# Interface edits in a minibinder against a Cro/C1-type HTH protein

The target was a Cro/C1-type HTH DNA-binding domain-containing protein from Bacteroidota.

Target sequence, possibly a single domain of the protein: MTRLGEYLYSKSINQSEIARKTGYSRARINQLCNNEKTRLEAKELYKIFLAIGVNPGEEFNKLYFDVKLSPDTSKKSDSTKNTEGESLA

Starting minibinder sequence: NNNSIPLSKKEVKRIAKRKLKEMIIKLKKGVSKQEAIRIFRAELEKFSKENAEKVMERMNEEMAKIEKKLPDEIVDKTLDVMGPLIRLVQAMQ

This is the structural model for those sequences.
Amino acid sequence: MTRLGEYLYSKSINQSEIARKTGYSRARINQLCNNEKTRLEAKELYKIFLAIGVNPGEEFNKLYFDVKLSPDTSKKSDSTKNTEGESLA
Amino acid sequence: NNNSIPLSKKEVKRIAKRKLKEMIIKLKKGVSKQEAIRIFRAELEKFSKENAEKVMERMNEEMAKIEKKLPDEIVDKTLDVMGPLIRLVQAMQ
């Protein structure tokens, strides 16, 4: 399941009710929950959170709390200091 | 070997519509969800992963077009079969 699918499943949320409240097709909700390659749009997620009665901003933080930015590799690949030490000679 | 030539958009559409129709017919005849998953998984495994993913994605699009014309019970059963199949196809090698 996708992250959204696992979230909804863990809360025992009925996908058909979400489809009814958001206006998305039941097939679309099912795809969002099961297809890892499906592009989840921010507006879709926002509406789904509204449909289940949660605060979208707070719940977004909970759902993606473990997402991290990549370490800043520009310092490692930016060799301004190392260029002086490496000498382009 | 099992390397499939990429299916054209027209071929994917034809296959997806046929499989969706067959799935709905089987579920209307009382085939269990478990048995339907077994049958269609076996059929999908005959494709490459890429082609099977295209077929399942298109099946989902076709289902979205017709679901309002189907009894709610059949829609629920069909999607209960399609969801696991999507995940199984994505787990293919």

Every structure and binding outcome described here came from computational prediction, not from measurement.

## V75D and I86T

With V75D and I86T, predicted binding fell far below that of the starting design, which served as the reference until a mutant improved on it. In binder helix 4, Val75 had rested against target Arg26, and Ile86 against target Asn34 and Asn35. The mutant could not be placed reliably on the target. Polar replacements probably weakened this packing, but their effects could not be separated.

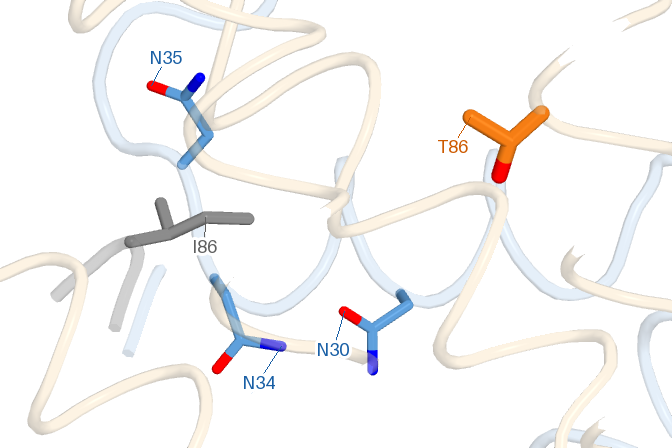
I86T overlaid on the reference pose, with the old side chain in gray, the new one in orange, and target Asn30, Asn34 and Asn35 in blue. Each close-up shows one of several predicted models, with close polar atoms joined by dashes; some don't hold up in repeat predictions, and the text doesn't count them.

## N60D and D76S

Given N60D and D76S, the mutant was expected to fall far short of the reference in binding. Asn60, in binder helix 3, had touched target Ala27 and Gln31 and hydrogen-bonded to the Ala27 backbone. Binder Asp76, in helix 4, had formed a hydrogen bond with target Ser16 and a salt bridge with target Arg26. Aspartate lacks asparagine's hydrogen-bond donor and serine has no charge, but without a dependable model neither edit could be singled out.

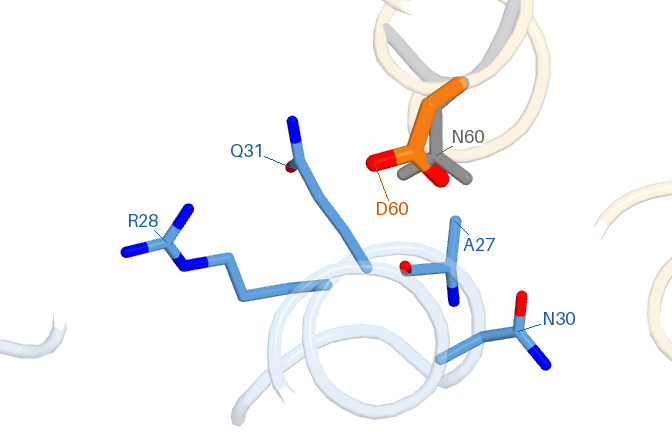
N60D overlaid on the reference pose, with target Ala27, Arg28, Asn30 and Gln31.

## A64L

Swapped into the reference, A64L did not appreciably alter predicted binding. Ala64, in binder helix 3, had only grazed target Ser25 and Ala27, whereas leucine lay against target Ala27 and Arg28. There was apparently room for the larger side chain, but little to gain, and the edit was not kept.

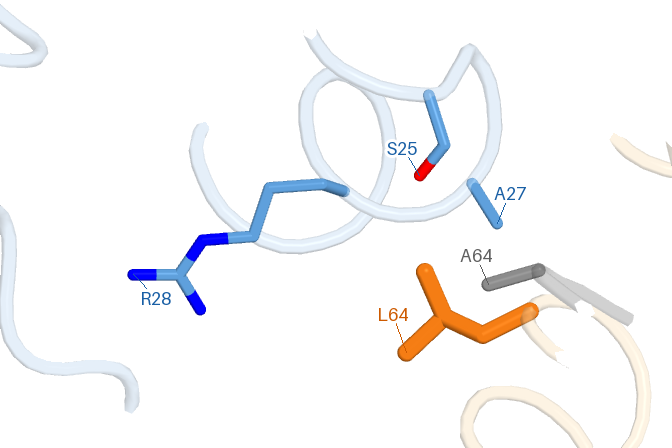
A64L with target Ser25, Ala27 and Arg28.

## N60T and E67Y

Introducing N60T and E67Y brought a steep decline in predicted binding. Glu67, in binder helix 3, had contacted target Ser25 and Arg26 and hydrogen-bonded to the backbone of Arg26 and Ala27. A carboxylate suits backbone NH groups, and a bulky tyrosine probably could not take its place. No trustworthy arrangement emerged, however, and losing binder Asn60 may also have mattered.

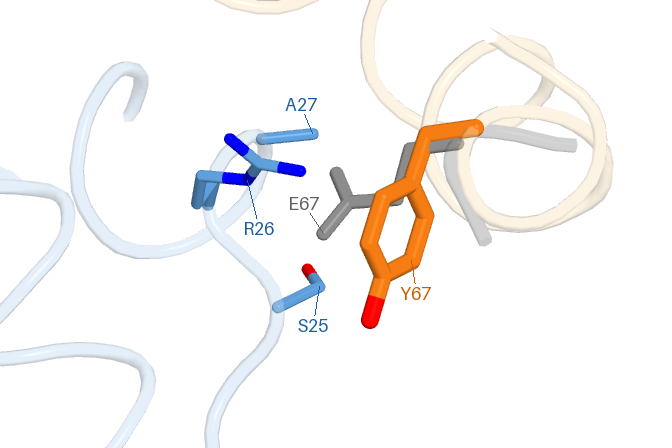
E67Y overlaid on the reference pose, with target Ser25, Arg26 and Ala27.

## R87M

With R87M, predicted binding went down. Arg87, in binder helix 4, had lain against target Met1 and Asn34 and hydrogen-bonded to the latter. Methionine still touched both but lost the hydrogen bond, suggesting that arginine's polar tip mattered.

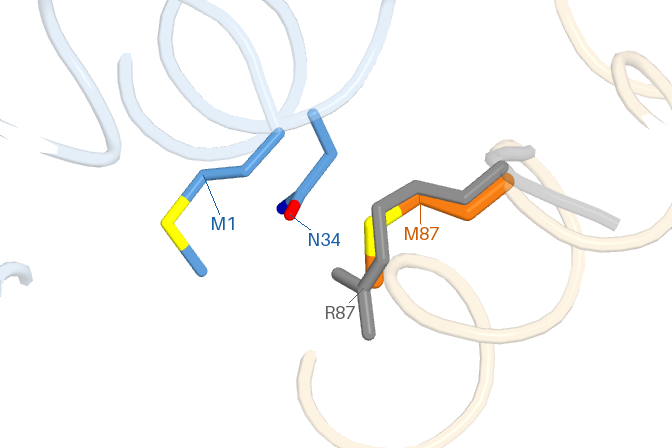
R87M with target Met1 and Asn34.

## G83N

The G83N mutant was expected to bind less well than the reference. Gly83, in binder helix 4, had scarcely met target Asn30 and Asn34; asparagine hydrogen-bonded to the first and leaned on the second. Yet binder Asp72 lost its salt bridge to target Arg26, and binder Asp76 and Leu79 lost their respective hydrogen bonds to target Ser16 and Asn30. The added side chain may have nudged the helix out of place.

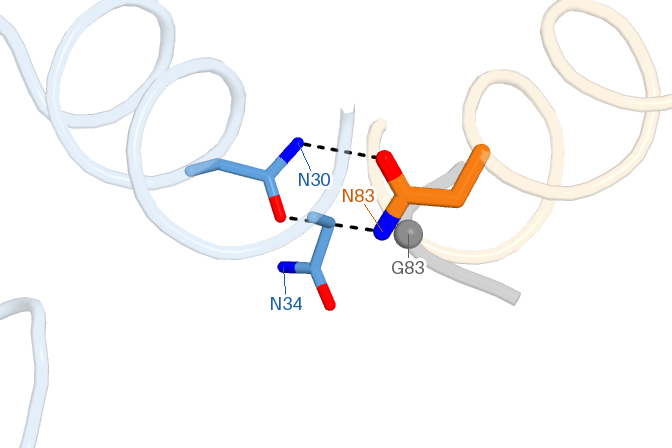
G83N with target Asn30 and Asn34.

## A42E

Placed in the reference, A42E left predicted binding about the same. Position 42, in binder helix 2, made no lasting contact with the target as either alanine or glutamate, which probably explains why the added charge mattered little. Alanine was retained.

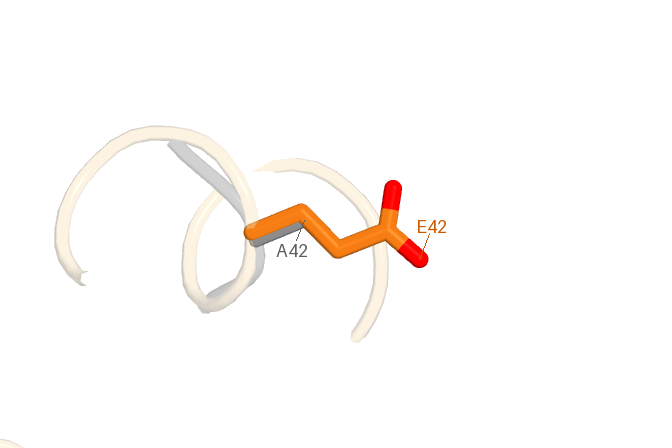
A42E, with no target residue near enough to draw.

## P84A

Introducing P84A gave an improvement in predicted binding, and this mutant became the reference. Neither proline nor alanine at this site in binder helix 4 steadily touched the target, so contacts did not explain the gain. Proline lacks the backbone NH used in helical hydrogen bonding, and replacing it may have steadied the helix.

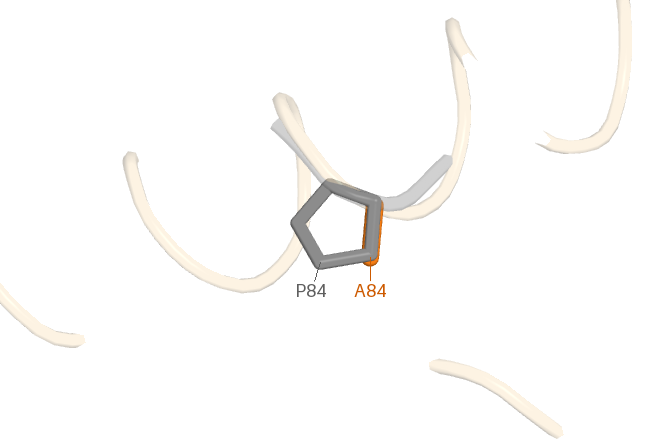
P84A, with no target residue close enough to show.

## A64W and R87S

With A64W and R87S, predicted binding dropped sharply. Binder Ala64 had just brushed target Ser25 and Ala27, while binder Arg87 had touched target Met1 and hydrogen-bonded to target Asn34. The mutant's placement was uncertain. Tryptophan may have been too large where leucine had fitted, serine too short to replace arginine, or both.

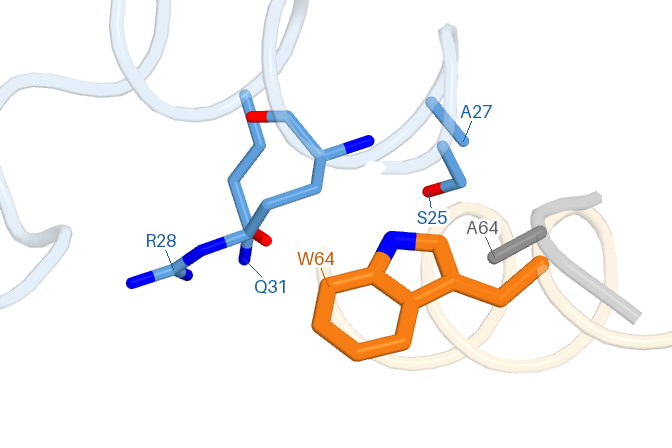
A64W with target Ser25, Ala27, Arg28 and Gln31.

## L79I

Given L79I, the mutant was expected to bind far more weakly than the reference. Leu79, in binder helix 4, had nestled against target Arg26, Ala27 and Asn30, with a hydrogen bond from its backbone to Asn30. Isoleucine kept those neighbours but not the bond, and a new hydrogen bond from binder Asn60 to target Asn30 did not compensate. Branching nearer the backbone may have spoiled a close fit.

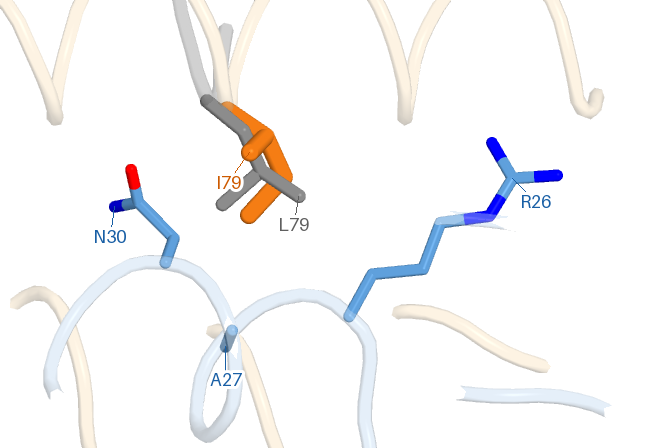
L79I with target Arg26, Ala27 and Asn30.

## E67D and L79F

Swapped into the reference, E67D and L79F impaired predicted binding. The binder's shorter Asp67 hardly reached target Arg26 and lost glutamate's bonds to the target backbone. Binder Phe79 kept leucine's neighbours but not its backbone bond to target Asn30. Either loss could have outweighed the gains elsewhere, which included a salt bridge from binder Asp80 to target Arg26.

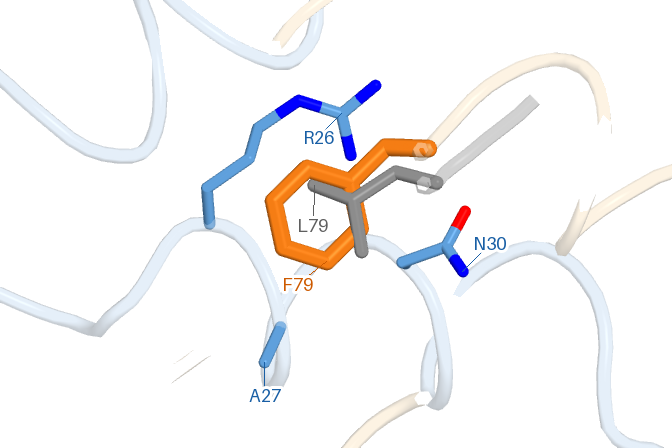
L79F with target Arg26, Ala27 and Asn30.

## E57T and D76L

Introducing E57T and D76L produced better predicted binding, and both edits entered the reference. In binder helix 3, Glu57 had only skimmed target Gln31, whereas Thr57 hydrogen-bonded to target Asn35. Binder Leu76 gave up aspartate's salt bridge to target Arg26 and made little contact, but binder Glu67 gained a bridge to that arginine. These new interactions may also have offset binder Asn60's loss of hydrogen bonds to target Ala27 and Gln31. This mutant alone could not apportion the credit.

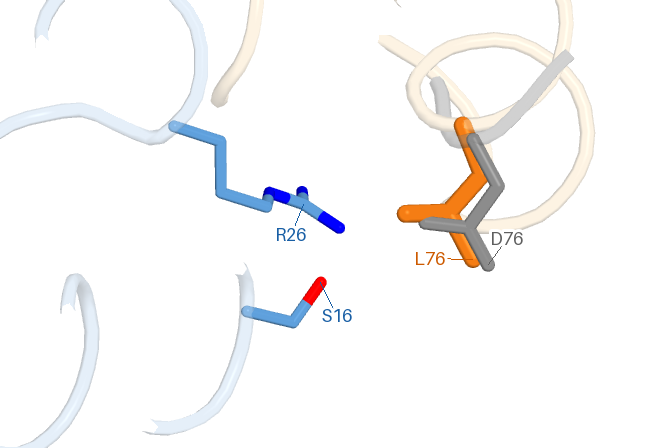
D76L with target Ser16 and Arg26.

## L79N

With L79N, predicted binding went down steeply. Binder Leu79 had sat against target Arg26, Ala27 and Asn30, and with asparagine there the complex could not be modelled with confidence. A polar amide was probably a poor substitute for leucine's nonpolar surface.

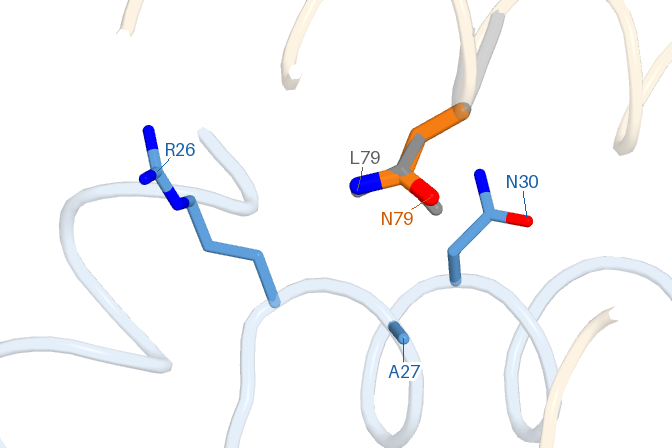
L79N overlaid on the reference pose, with target Arg26, Ala27 and Asn30.

## D72Q

Carrying D72Q, the mutant was expected to trail the reference in binding by a wide margin. Asp72, in binder helix 4, had formed a salt bridge with target Arg26, which neutral glutamine merely touched. That arginine also lost its bridge to binder Glu67 and its contact with binder Val75, suggesting that Asp72 had held it in position for other partners.

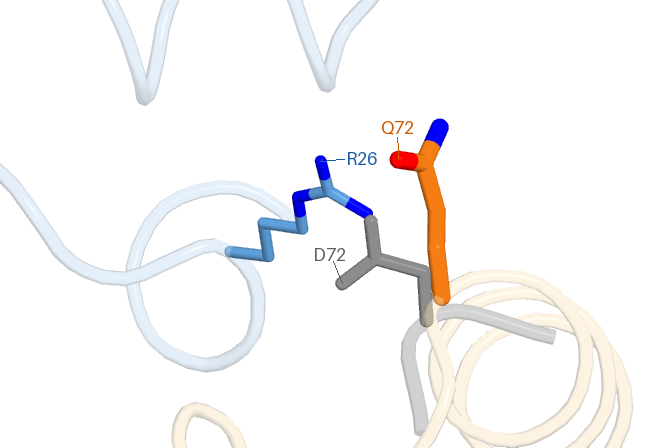
D72Q with target Arg26.

## N60Y

Substituted into the reference, N60Y boosted predicted binding and was carried forward. By this stage binder Asn60 only rested against target Gln31. Tyrosine spanned target Ala27, Asn30 and Gln31 and hydrogen-bonded to Asn30. A broad ring with a hydroxyl group plausibly suited this patch of one methyl and two amide side chains.

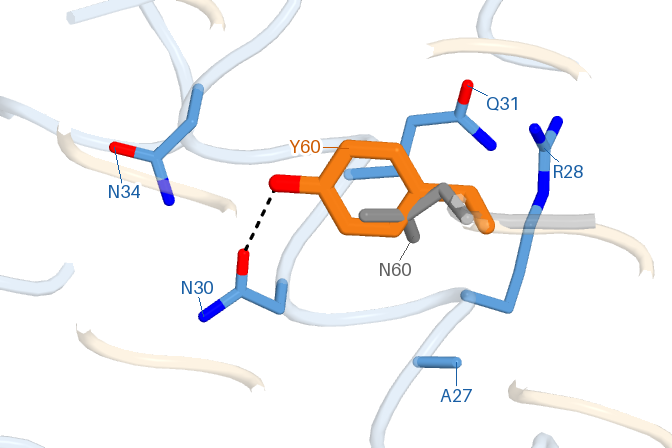
N60Y with target Ala27, Arg28, Asn30, Gln31 and Asn34.

## L79H

Introducing L79H led to a large decline in predicted binding. Like leucine, histidine met target Arg26, Ala27 and Asn30, but the backbone bond to Asn30 disappeared. Binder Glu67 gained contact with target Ala27 while losing its contact with target Ser25 and its bridge to Arg26. The flat, polar ring seems to have disturbed its surroundings.

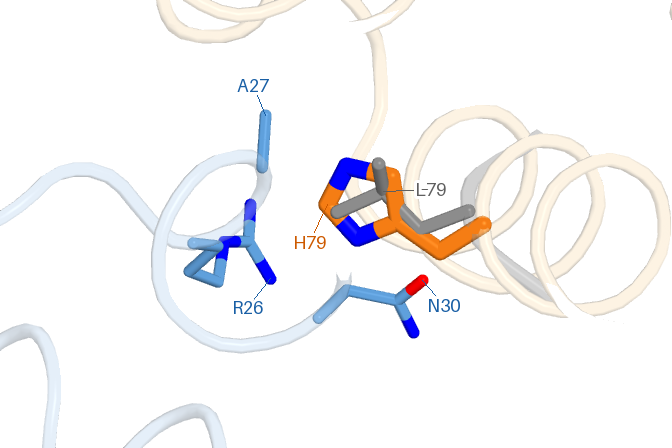
L79H with target Arg26, Ala27 and Asn30.

## T57W and L79F

With T57W and L79F, predicted binding fell markedly. Binder Trp57 lay against target Gln31 and Thr38 instead of hydrogen-bonding to target Asn35, and binder Phe79 again lacked the backbone bond to target Asn30. Binder Met63 and Glu67 also parted from target Ala27 and Ser25, respectively. Extra bulk at either site may have shifted the interface.

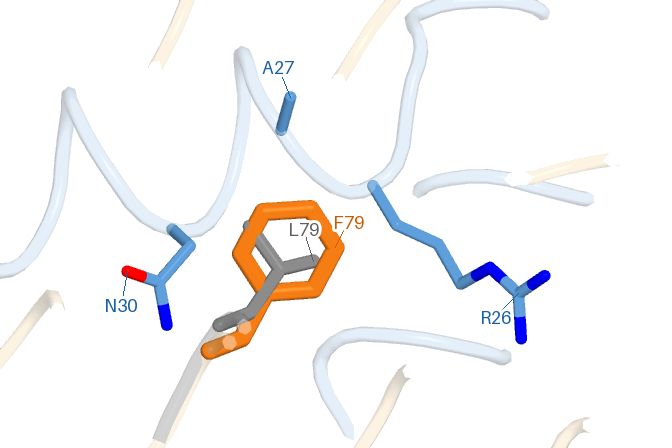
L79F with target Arg26, Ala27 and Asn30.

## L76D

Given L76D, the mutant was expected to roughly equal the reference in binding, so leucine stayed. Binder Asp76 recovered its salt bridge to target Arg26 while binder Glu67 lost its own, apparently an even trade. This pointed to E57T as the source of the earlier paired gain, although N60Y had been added in between.

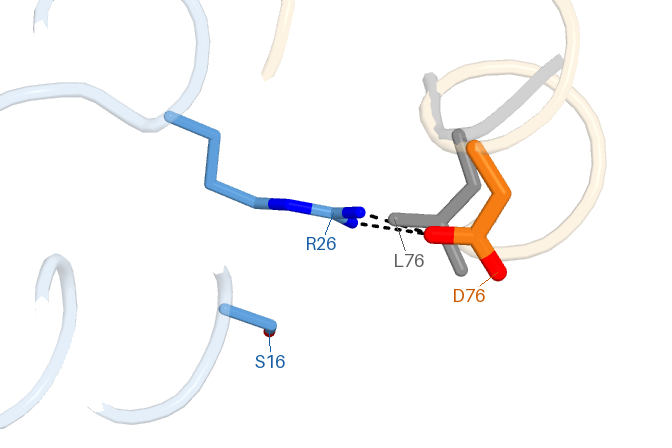
L76D with target Ser16 and Arg26.

## The design with E57T, N60Y, D76L and P84A

The best design combined E57T, N60Y, D76L and P84A. Its interface was modelled with confidence, and it was predicted to bind far better than the starting design.

Final sequence: NNNSIPLSKKEVKRIAKRKLKEMIIKLKKGVSKQEAIRIFRAELEKFSKENAEKVMTRMYEEMAKIEKKLPDEIVLKTLDVMGALIRLVQAMQ

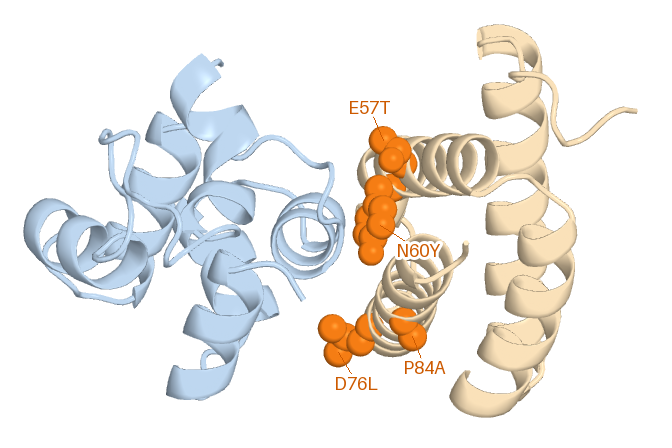
The whole final complex, with the target in pale blue, the binder in pale orange and the side chains that differ from the start as orange spheres.

The predictions favored a binder organized around target Arg26, Ala27 and Asn30. Binder Leu79 touched all three, and isoleucine, asparagine and histidine each fared far worse there; phenylalanine appeared only in paired edits, both unfavorable. Target Arg26 was best served by a negative charge at binder position 72 and, on weaker evidence from paired edits, by glutamate's reach at 67 and nonpolar valine at 75. A further acid at 76 was optional. Tyrosine was preferred at binder position 60, sharing target Ala27 with binder Met63.

Along target residues Asn34 to Lys37, the models favored polar partners, notably binder Arg87 for Asn34 and probably binder Thr57 for Asn35. Binder Glu53, Ile86 and Gln90 added a salt bridge, packing and hydrogen bonds, respectively, though none was tested alone. Within binder helix 4, the predictions favored alanine over proline at 84 and glycine over asparagine at 83. They argued against reshaping binder Leu79, neutralizing binder Asp72, or adding a local contact that displaced several established ones.